The target was the WXG100 family type VII secretion target from Mycobacteriaceae.

Target sequence: MTLSLTPAEAQSKIQQIEDARNQAVATLQKIEDSQQQMLGSAWKGGSATTYGQTSATQNEDINQIISNLNQIVETASAQIRSVANLDNG

Starting minibinder: QKIPEKNGKDYDDFAKNLIRLFKNIIASFSKSLLKEIKSELKKDPDDEKLKKFYDEFIEIYKKFI

The two are predicted to dock like this:
Amino acid sequence: MTLSLTPAEAQSKIQQIEDARNQAVATLQKIEDSQQQMLGSAWKGGSATTYGQTSATQNEDINQIISNLNQIVETASAQIRSVANLDNG
Amino acid sequence: QKIPEKNGKDYDDFAKNLIRLFKNIIASFSKSLLKEIKSELKKDPDDEKLKKFYDEFIEIYKKFI
């Protein structure tokens, strides 16, 4: 049998990719949460001013990364489903 | 973005490569952030808030990789 992918194989690969995306997003969100907790407390010295600007840049980068990961997963999932061509026969 | 044309083995490699890509993206971001944290700590080594964030960041990253 030389079929490219069965429906079960397609779902399994999509799930693995989605799980990896979810783990990456969760990690980024934990970093953001830890950063925001620090910023929500009194912070002394020049580092507070510089880090306020750094935090805005990092937040933008995190959001862009999450958007990119979601787009990659959506594209890969659609391509895997198309290759399987077995969702309903 | 290439879709494997062979059996399930090739799709295992495809999934593994995508997962590795995600980890590399997070690693690249994390290394850049670490550089910025260390730079700020060099300017103000007694900043306890930043030290705490550094410690927490390292633990989050270690658990991911």

All structures and binding outcomes here were computed, with no experimental measurements behind them.

## Mutant 1: Y11F, D47Q

Y11F and D47Q were predicted to leave the binder holding the target far less tightly than the starting design, the first template. Binder Tyr11 had rested against target Leu5 and Val83, and binder Asp47, in the loop between the helices, had hydrogen-bonded to target Trp43. The mutant had no reliable modelled placement, and neither mutation could be singled out.

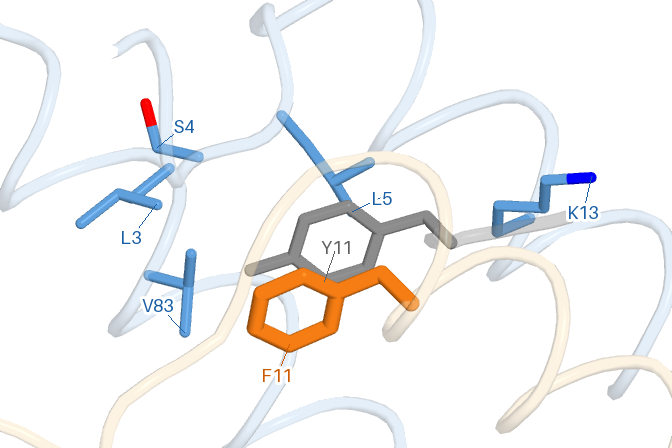
Y11F near target Leu5, Lys13 and Val83, with the old side chain gray, the new one orange and target residues blue. Here and below, any dashes link polar atoms that lie close in one sampled model; the text follows the consensus of the predictions, so the two can differ.

## Mutant 2: F22D, F53L

As a result of F22D and F53L, much predicted affinity was lost. In the binder's first helix, Phe22 had covered a largely nonpolar target patch including Ile17, Ala20, Leu69 and Val73. In its second, Phe53 had lain against target Ser34, Gln35, Met38 and Tyr51. No dependable complex emerged, plausibly because burying aspartate's charge is costly, although the smaller leucine may have contributed.

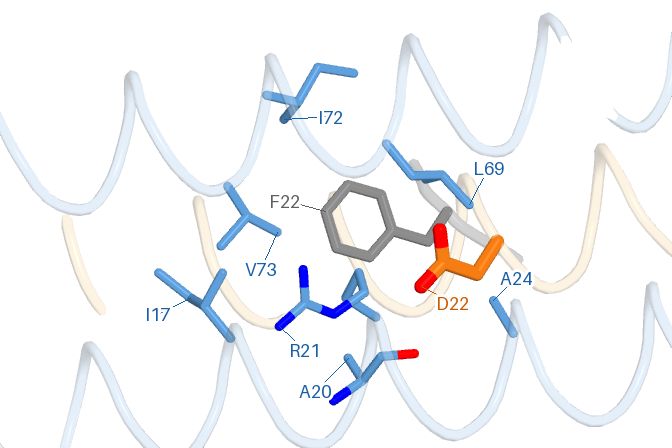
F22D among target Ile17, Ala20, Leu69 and Val73.

## Mutant 3: N7D, G8E

The N7D/G8E variant was predicted to bind better and became the template. Binder Gly8 had only grazed the target, whereas Glu8 reached target Leu5 and Glu9 and formed a salt bridge with Lys13. These gains presumably outweighed repulsion from target Glu9. Binder position 7 merely brushed target Ser4 before and after.

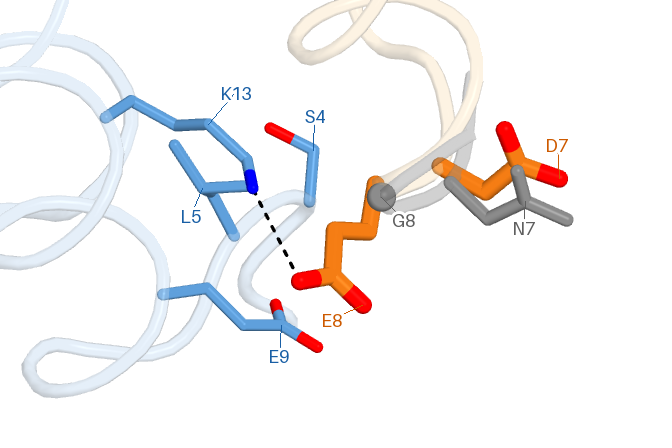
G8E and N7D beside target Ser4, Leu5, Glu9 and Lys13.

## Mutant 4: P4D, E5L, F53Y

P4D, E5L and F53Y loosened predicted binding and were dropped. Binder positions 4 and 5 had no lasting target contact in either form. Tyr53 kept the phenylalanine's partners and added a hydrogen bond to target Gln35, but binder Lys49 lost its bond to target Ser41, and binder Asp12 its packing against target Lys13.

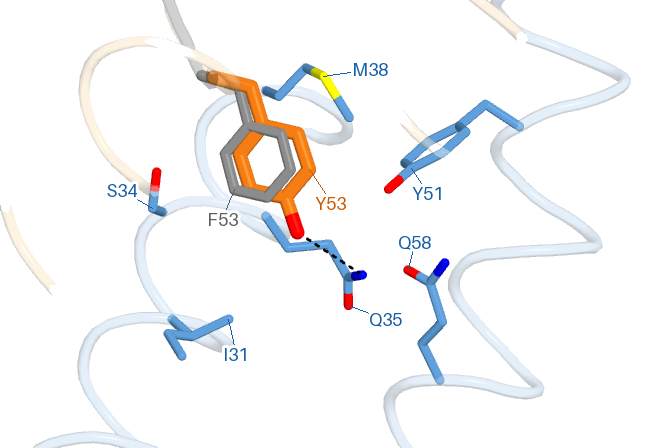
F53Y with target Ser34, Gln35, Met38 and Tyr51.

## Mutant 5: F22Y, F53V

With F22Y and F53V, computed affinity fell steeply, and the binder could not be placed with confidence. Tyr22 may have pushed a hydroxyl into the nonpolar patch around target Ile17 and Leu69. Valine, short and a poor helix former, may also have failed to replace the ring against target Met38.

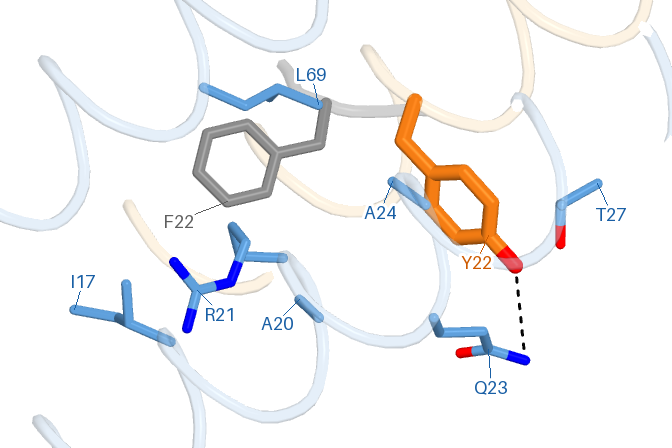
F22Y near target Ile17, Ala20, Arg21 and Leu69.

## Mutant 6: F22K, E56Y

The F22K/E56Y variant was predicted to bind far worse and gave no trustworthy complex. Lysine brought a charge to the same nonpolar patch, a likely penalty. However, E56Y also replaced the binder glutamate that had hydrogen-bonded to target Ser34, so the causes could not be separated.

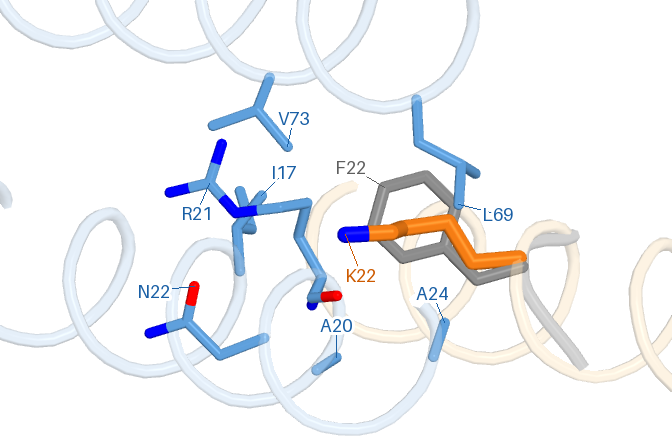
F22K, overlaid on the template's pose, near target Ile17, Arg21, Leu69 and Val73.

## Mutant 7: Q1S, I3V, F22I

Q1S, I3V and F22I tightened predicted binding, and all entered the template. Binder Ile22 kept target Ala20, Arg21 and Leu69 but gave up Ile17, Ile72 and Val73. Binder position 1 stayed free, and position 3 left target Gln79. Elsewhere, packing against target Tyr51 and Met38 was gained, while contacts with Ile65 and Trp43 were lost. Position 22 evidently did not need a ring, though the contacts did not explain the improvement.

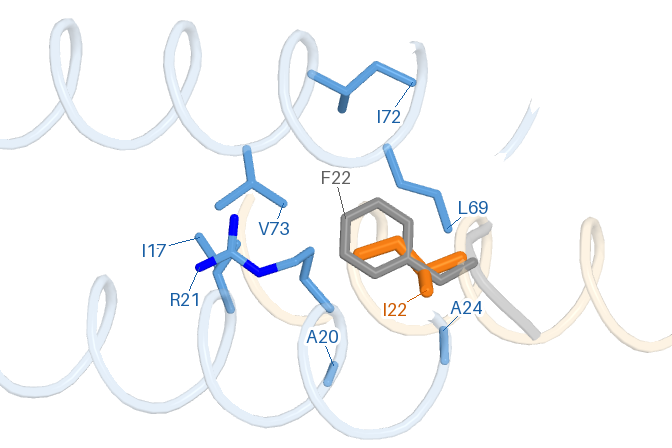
F22I among target Ile17, Ala20, Arg21 and Leu69.

## Mutant 8: K6L, K43L, I60V

As a result of K6L, K43L and I60V, predicted affinity dropped sharply, leaving no credible bound arrangement. Binder Ile60 had leaned on target Lys30 and Ile31, while both binder lysines only skimmed the target. Valine's shorter reach or the exposure of two greasy leucines might have been responsible.

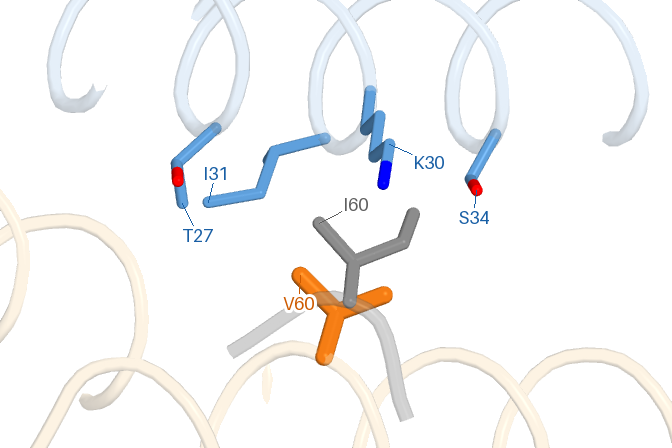
I60V beside target Thr27, Lys30, Ile31 and Ser34.

## Mutant 9: I25F, I37D, F53W

The I25F/I37D/F53W variant bound worse in the prediction and was set aside. Binder Phe25 met target Ile65, Asp37 hydrogen-bonded to target Tyr51 and Gln58, and Trp53 reached target Ile31 and bonded to Tyr51. Meanwhile, binder Ile22 left target Ala20, and binder Leu50 left target Met38. The new bonds perhaps failed to repay the cost of stripping water from aspartate.

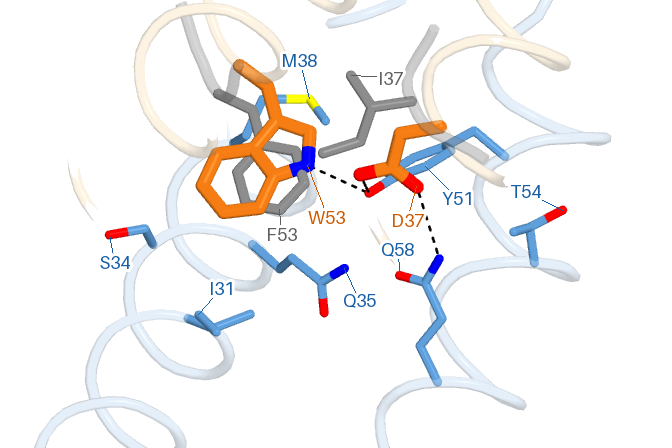
F53W and I37D with target Ile31, Met38, Tyr51 and Gln58.

## Mutant 10: K6Q, I26N, F64T

K6Q, I26N and F64T were expected to leave binding far weaker, and the modelled placement was unreliable. Binder Lys6 had been peripheral, but Ile26 had packed against target Ala24 and Leu28, and Phe64 against target Ala24 and Thr27. Polar replacements probably covered this stretch of helix poorly.

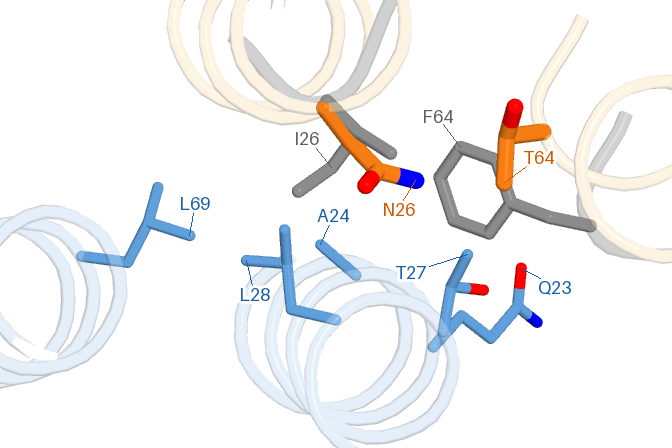
I26N and F64T near target Ala24, Thr27 and Leu28.

## Mutant 11: Y11F, F14M, E40H

Through Y11F, F14M and E40H, predicted affinity was lost, so the template stood. Binder Phe11 kept target Leu5 and Val83, but it and binder Glu8 no longer packed against target Lys13. Binder Met14 held target Ile80 without Ala76, suggesting that the broad ring had fitted better. Binder His40 added target Thr50 to its contact with Tyr51.

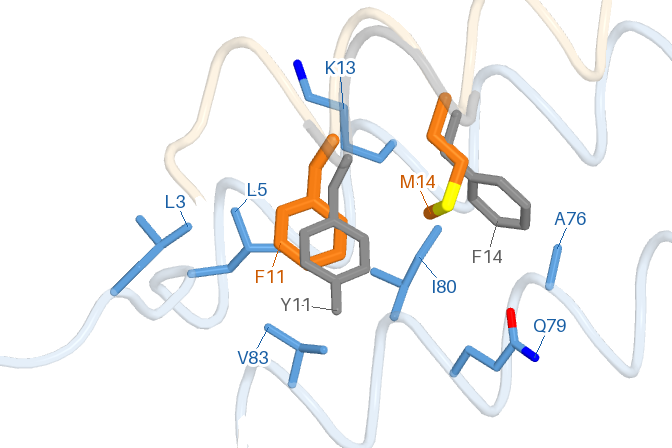
Y11F and F14M with target Leu5, Lys13, Ala76, Ile80 and Val83.

## Mutant 12: I22E, I26F, F53L

The I22E/I26F/F53L variant was computed to bind far worse, with no convincing complex. Like the earlier mutants charged at binder position 22, it may have paid for burying that charge near target Ala20 and Leu69. Crowding by binder Phe26 at target Leu28, or loss of the binder's ring at 53, could also have mattered.

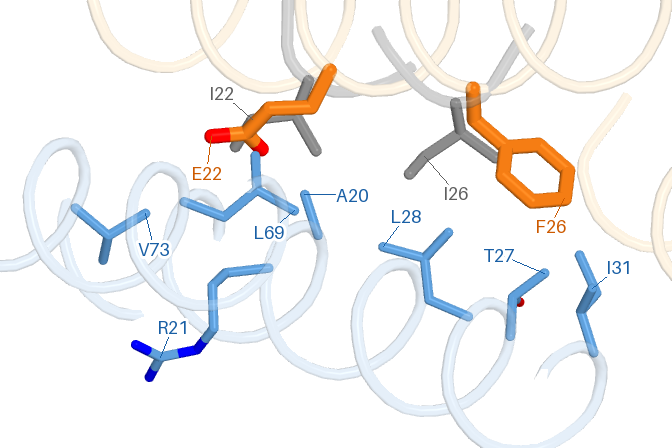
I22E and I26F, overlaid on the template's pose, near target Ala20, Arg21, Leu28 and Leu69.

## Mutant 13: F53Y, I60L

F53Y and I60L left the binder with a much looser predicted grip and were discarded. Binder Tyr53 retained target Ser34, Gln35 and Met38 but lost Tyr51, while Leu60 still met target Lys30 and Ile31. So small a change in contacts did not account for so large a decline.

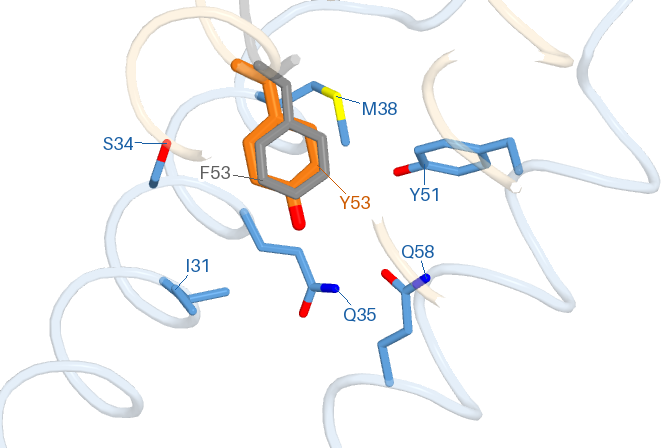
F53Y beside target Ser34, Gln35, Met38 and Tyr51.

## Mutant 14: P4D, I25Q, I26V

As a result of P4D, I25Q and I26V, predicted affinity was gained, and this mutant became the template. Binder Ile25 had only grazed target Ile65 and Leu69, whereas Gln25 settled against Leu69. Val26 preserved the packing against target Ala24 and Leu28, and Asp4 just reached target Leu3.

Farther away, binder Asp47 and Lys49 regained hydrogen bonds to target Trp43 and Ser41, although some packing against target Tyr51 and Met38 disappeared. Re-engaging the target's loop may have helped, but no single mutation could be credited.

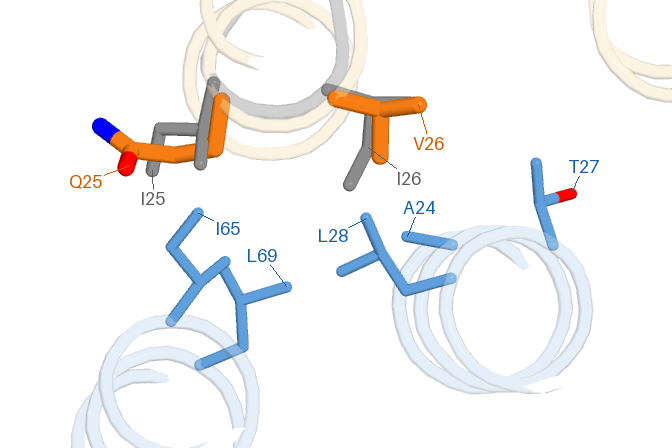
I26V and I25Q with target Ala24, Leu28, Ile65 and Leu69.

## Mutant 15: K2N, F29N, E40L

The K2N/F29N/E40L variant was predicted to bind worse. Binder Phe29 had spanned target Leu28, Gln58, Asp61, Ile62 and Ile65, of which the small, polar Asn29 kept only Ile65. That loss probably outweighed binder Leu40's added contact with target Tyr51. Binder position 2 still had no stable partner on the target.

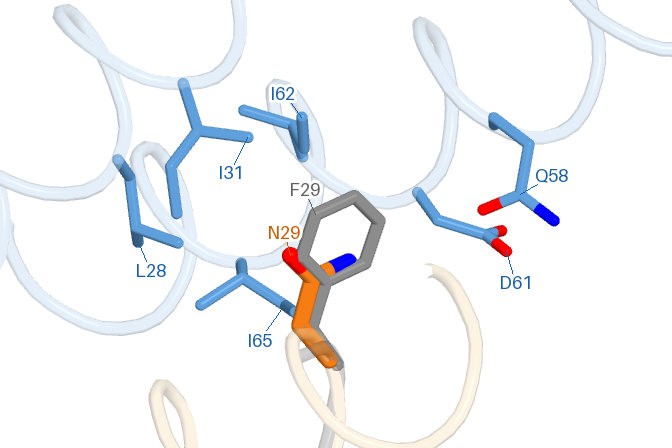
F29N among target Leu28, Asp61, Ile62 and Ile65.

## Mutant 16: F29K, E40F, F53Y

F29K, E40F and F53Y left modelled binding less tight. Binder Lys29 hydrogen-bonded to target Gln58, formed a salt bridge with Asp61 and kept Ile62 and Ile65, but lost Leu28. Binder Phe40 spread from target Thr50 to Ser47 and Tyr51, and binder Tyr53 kept the old ring's partners. The polar bonds may have been a poor trade for aromatic packing, though F53Y had also appeared in other weakened mutants.

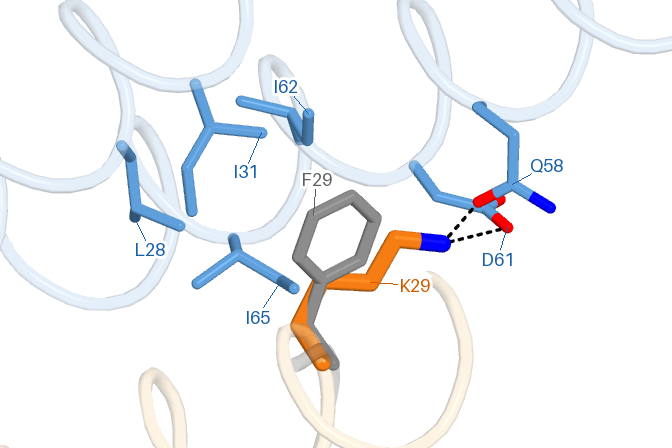
F29K with target Leu28, Gln58, Asp61 and Ile62.

## Mutant 17: E8F, F29K, F64Y

With E8F, F29K and F64Y, a great deal of predicted affinity was lost. Binder Phe8 gave up the salt bridge to target Lys13 and scarcely reached Leu5. Binder Lys29 again traded target Leu28 for polar bonds, Tyr64 kept target Gln23, Ala24 and Thr27, and binder Gln25 slipped off target Leu69. Losing Glu8 was a plausible contributor, consistent with mutant 3.

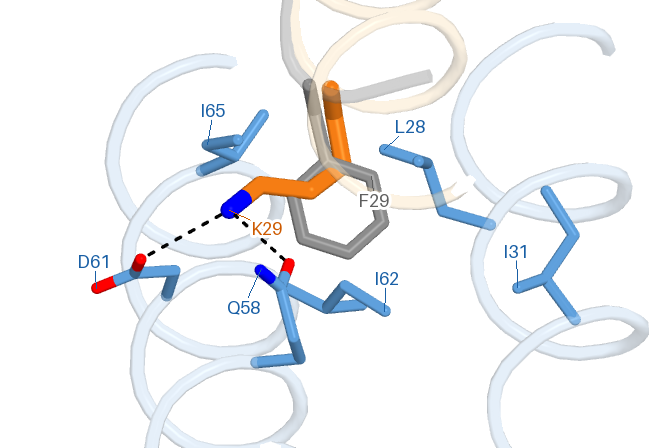
F29K near target Gln58, Asp61, Ile62 and Ile65.

## What the predictions favored

Mutant 14 was the best design, predicted to bind far better than the start. It carried Q1S, I3V, P4D, N7D, G8E, F22I, I25Q and I26V.

Final sequence: SKVDEKDEKDYDDFAKNLIRLIKNQVASFSKSLLKEIKSELKKDPDDEKLKKFYDEFIEIYKKFI

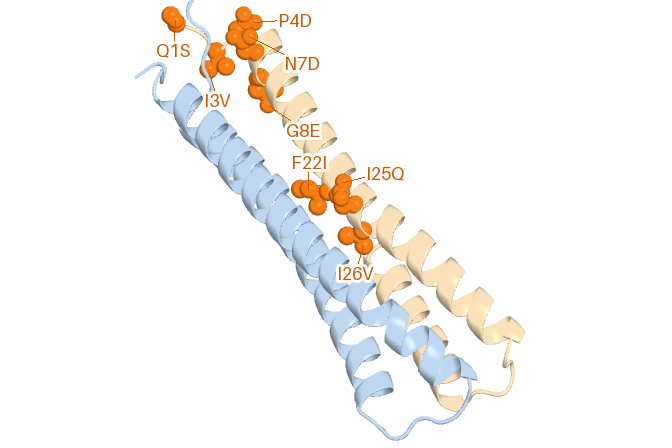
The final complex, with the target pale blue, the binder pale orange and side chains that differ from the start as orange spheres.

Because mutations always came in groups, preferences at single positions remained inferences. The predictions favored a long nonpolar face on the binder's first helix: aromatic rings at 11, 14 and 29, and aliphatic side chains at 15, 18, 19, 22 and 26, with glutamine accepted at 25. On the second helix, they favored keeping Phe53, Ile60 and Phe64, which with Phe57 covered the target from Gln23 to Met38.

Polar contacts flanked this face. Binder Glu8 and Asp12 paired with target Lys13, while binder Asp47 and Lys49 hydrogen-bonded to the target's Ser41 to Trp43 loop.

The predictions disfavored binders with a charge or tyrosine at 22, polar replacements at 26, 29 or 64, or any tested substitute for Phe53. Extra hydrogen bonds and salt bridges did not rescue mutants that gave up central nonpolar packing.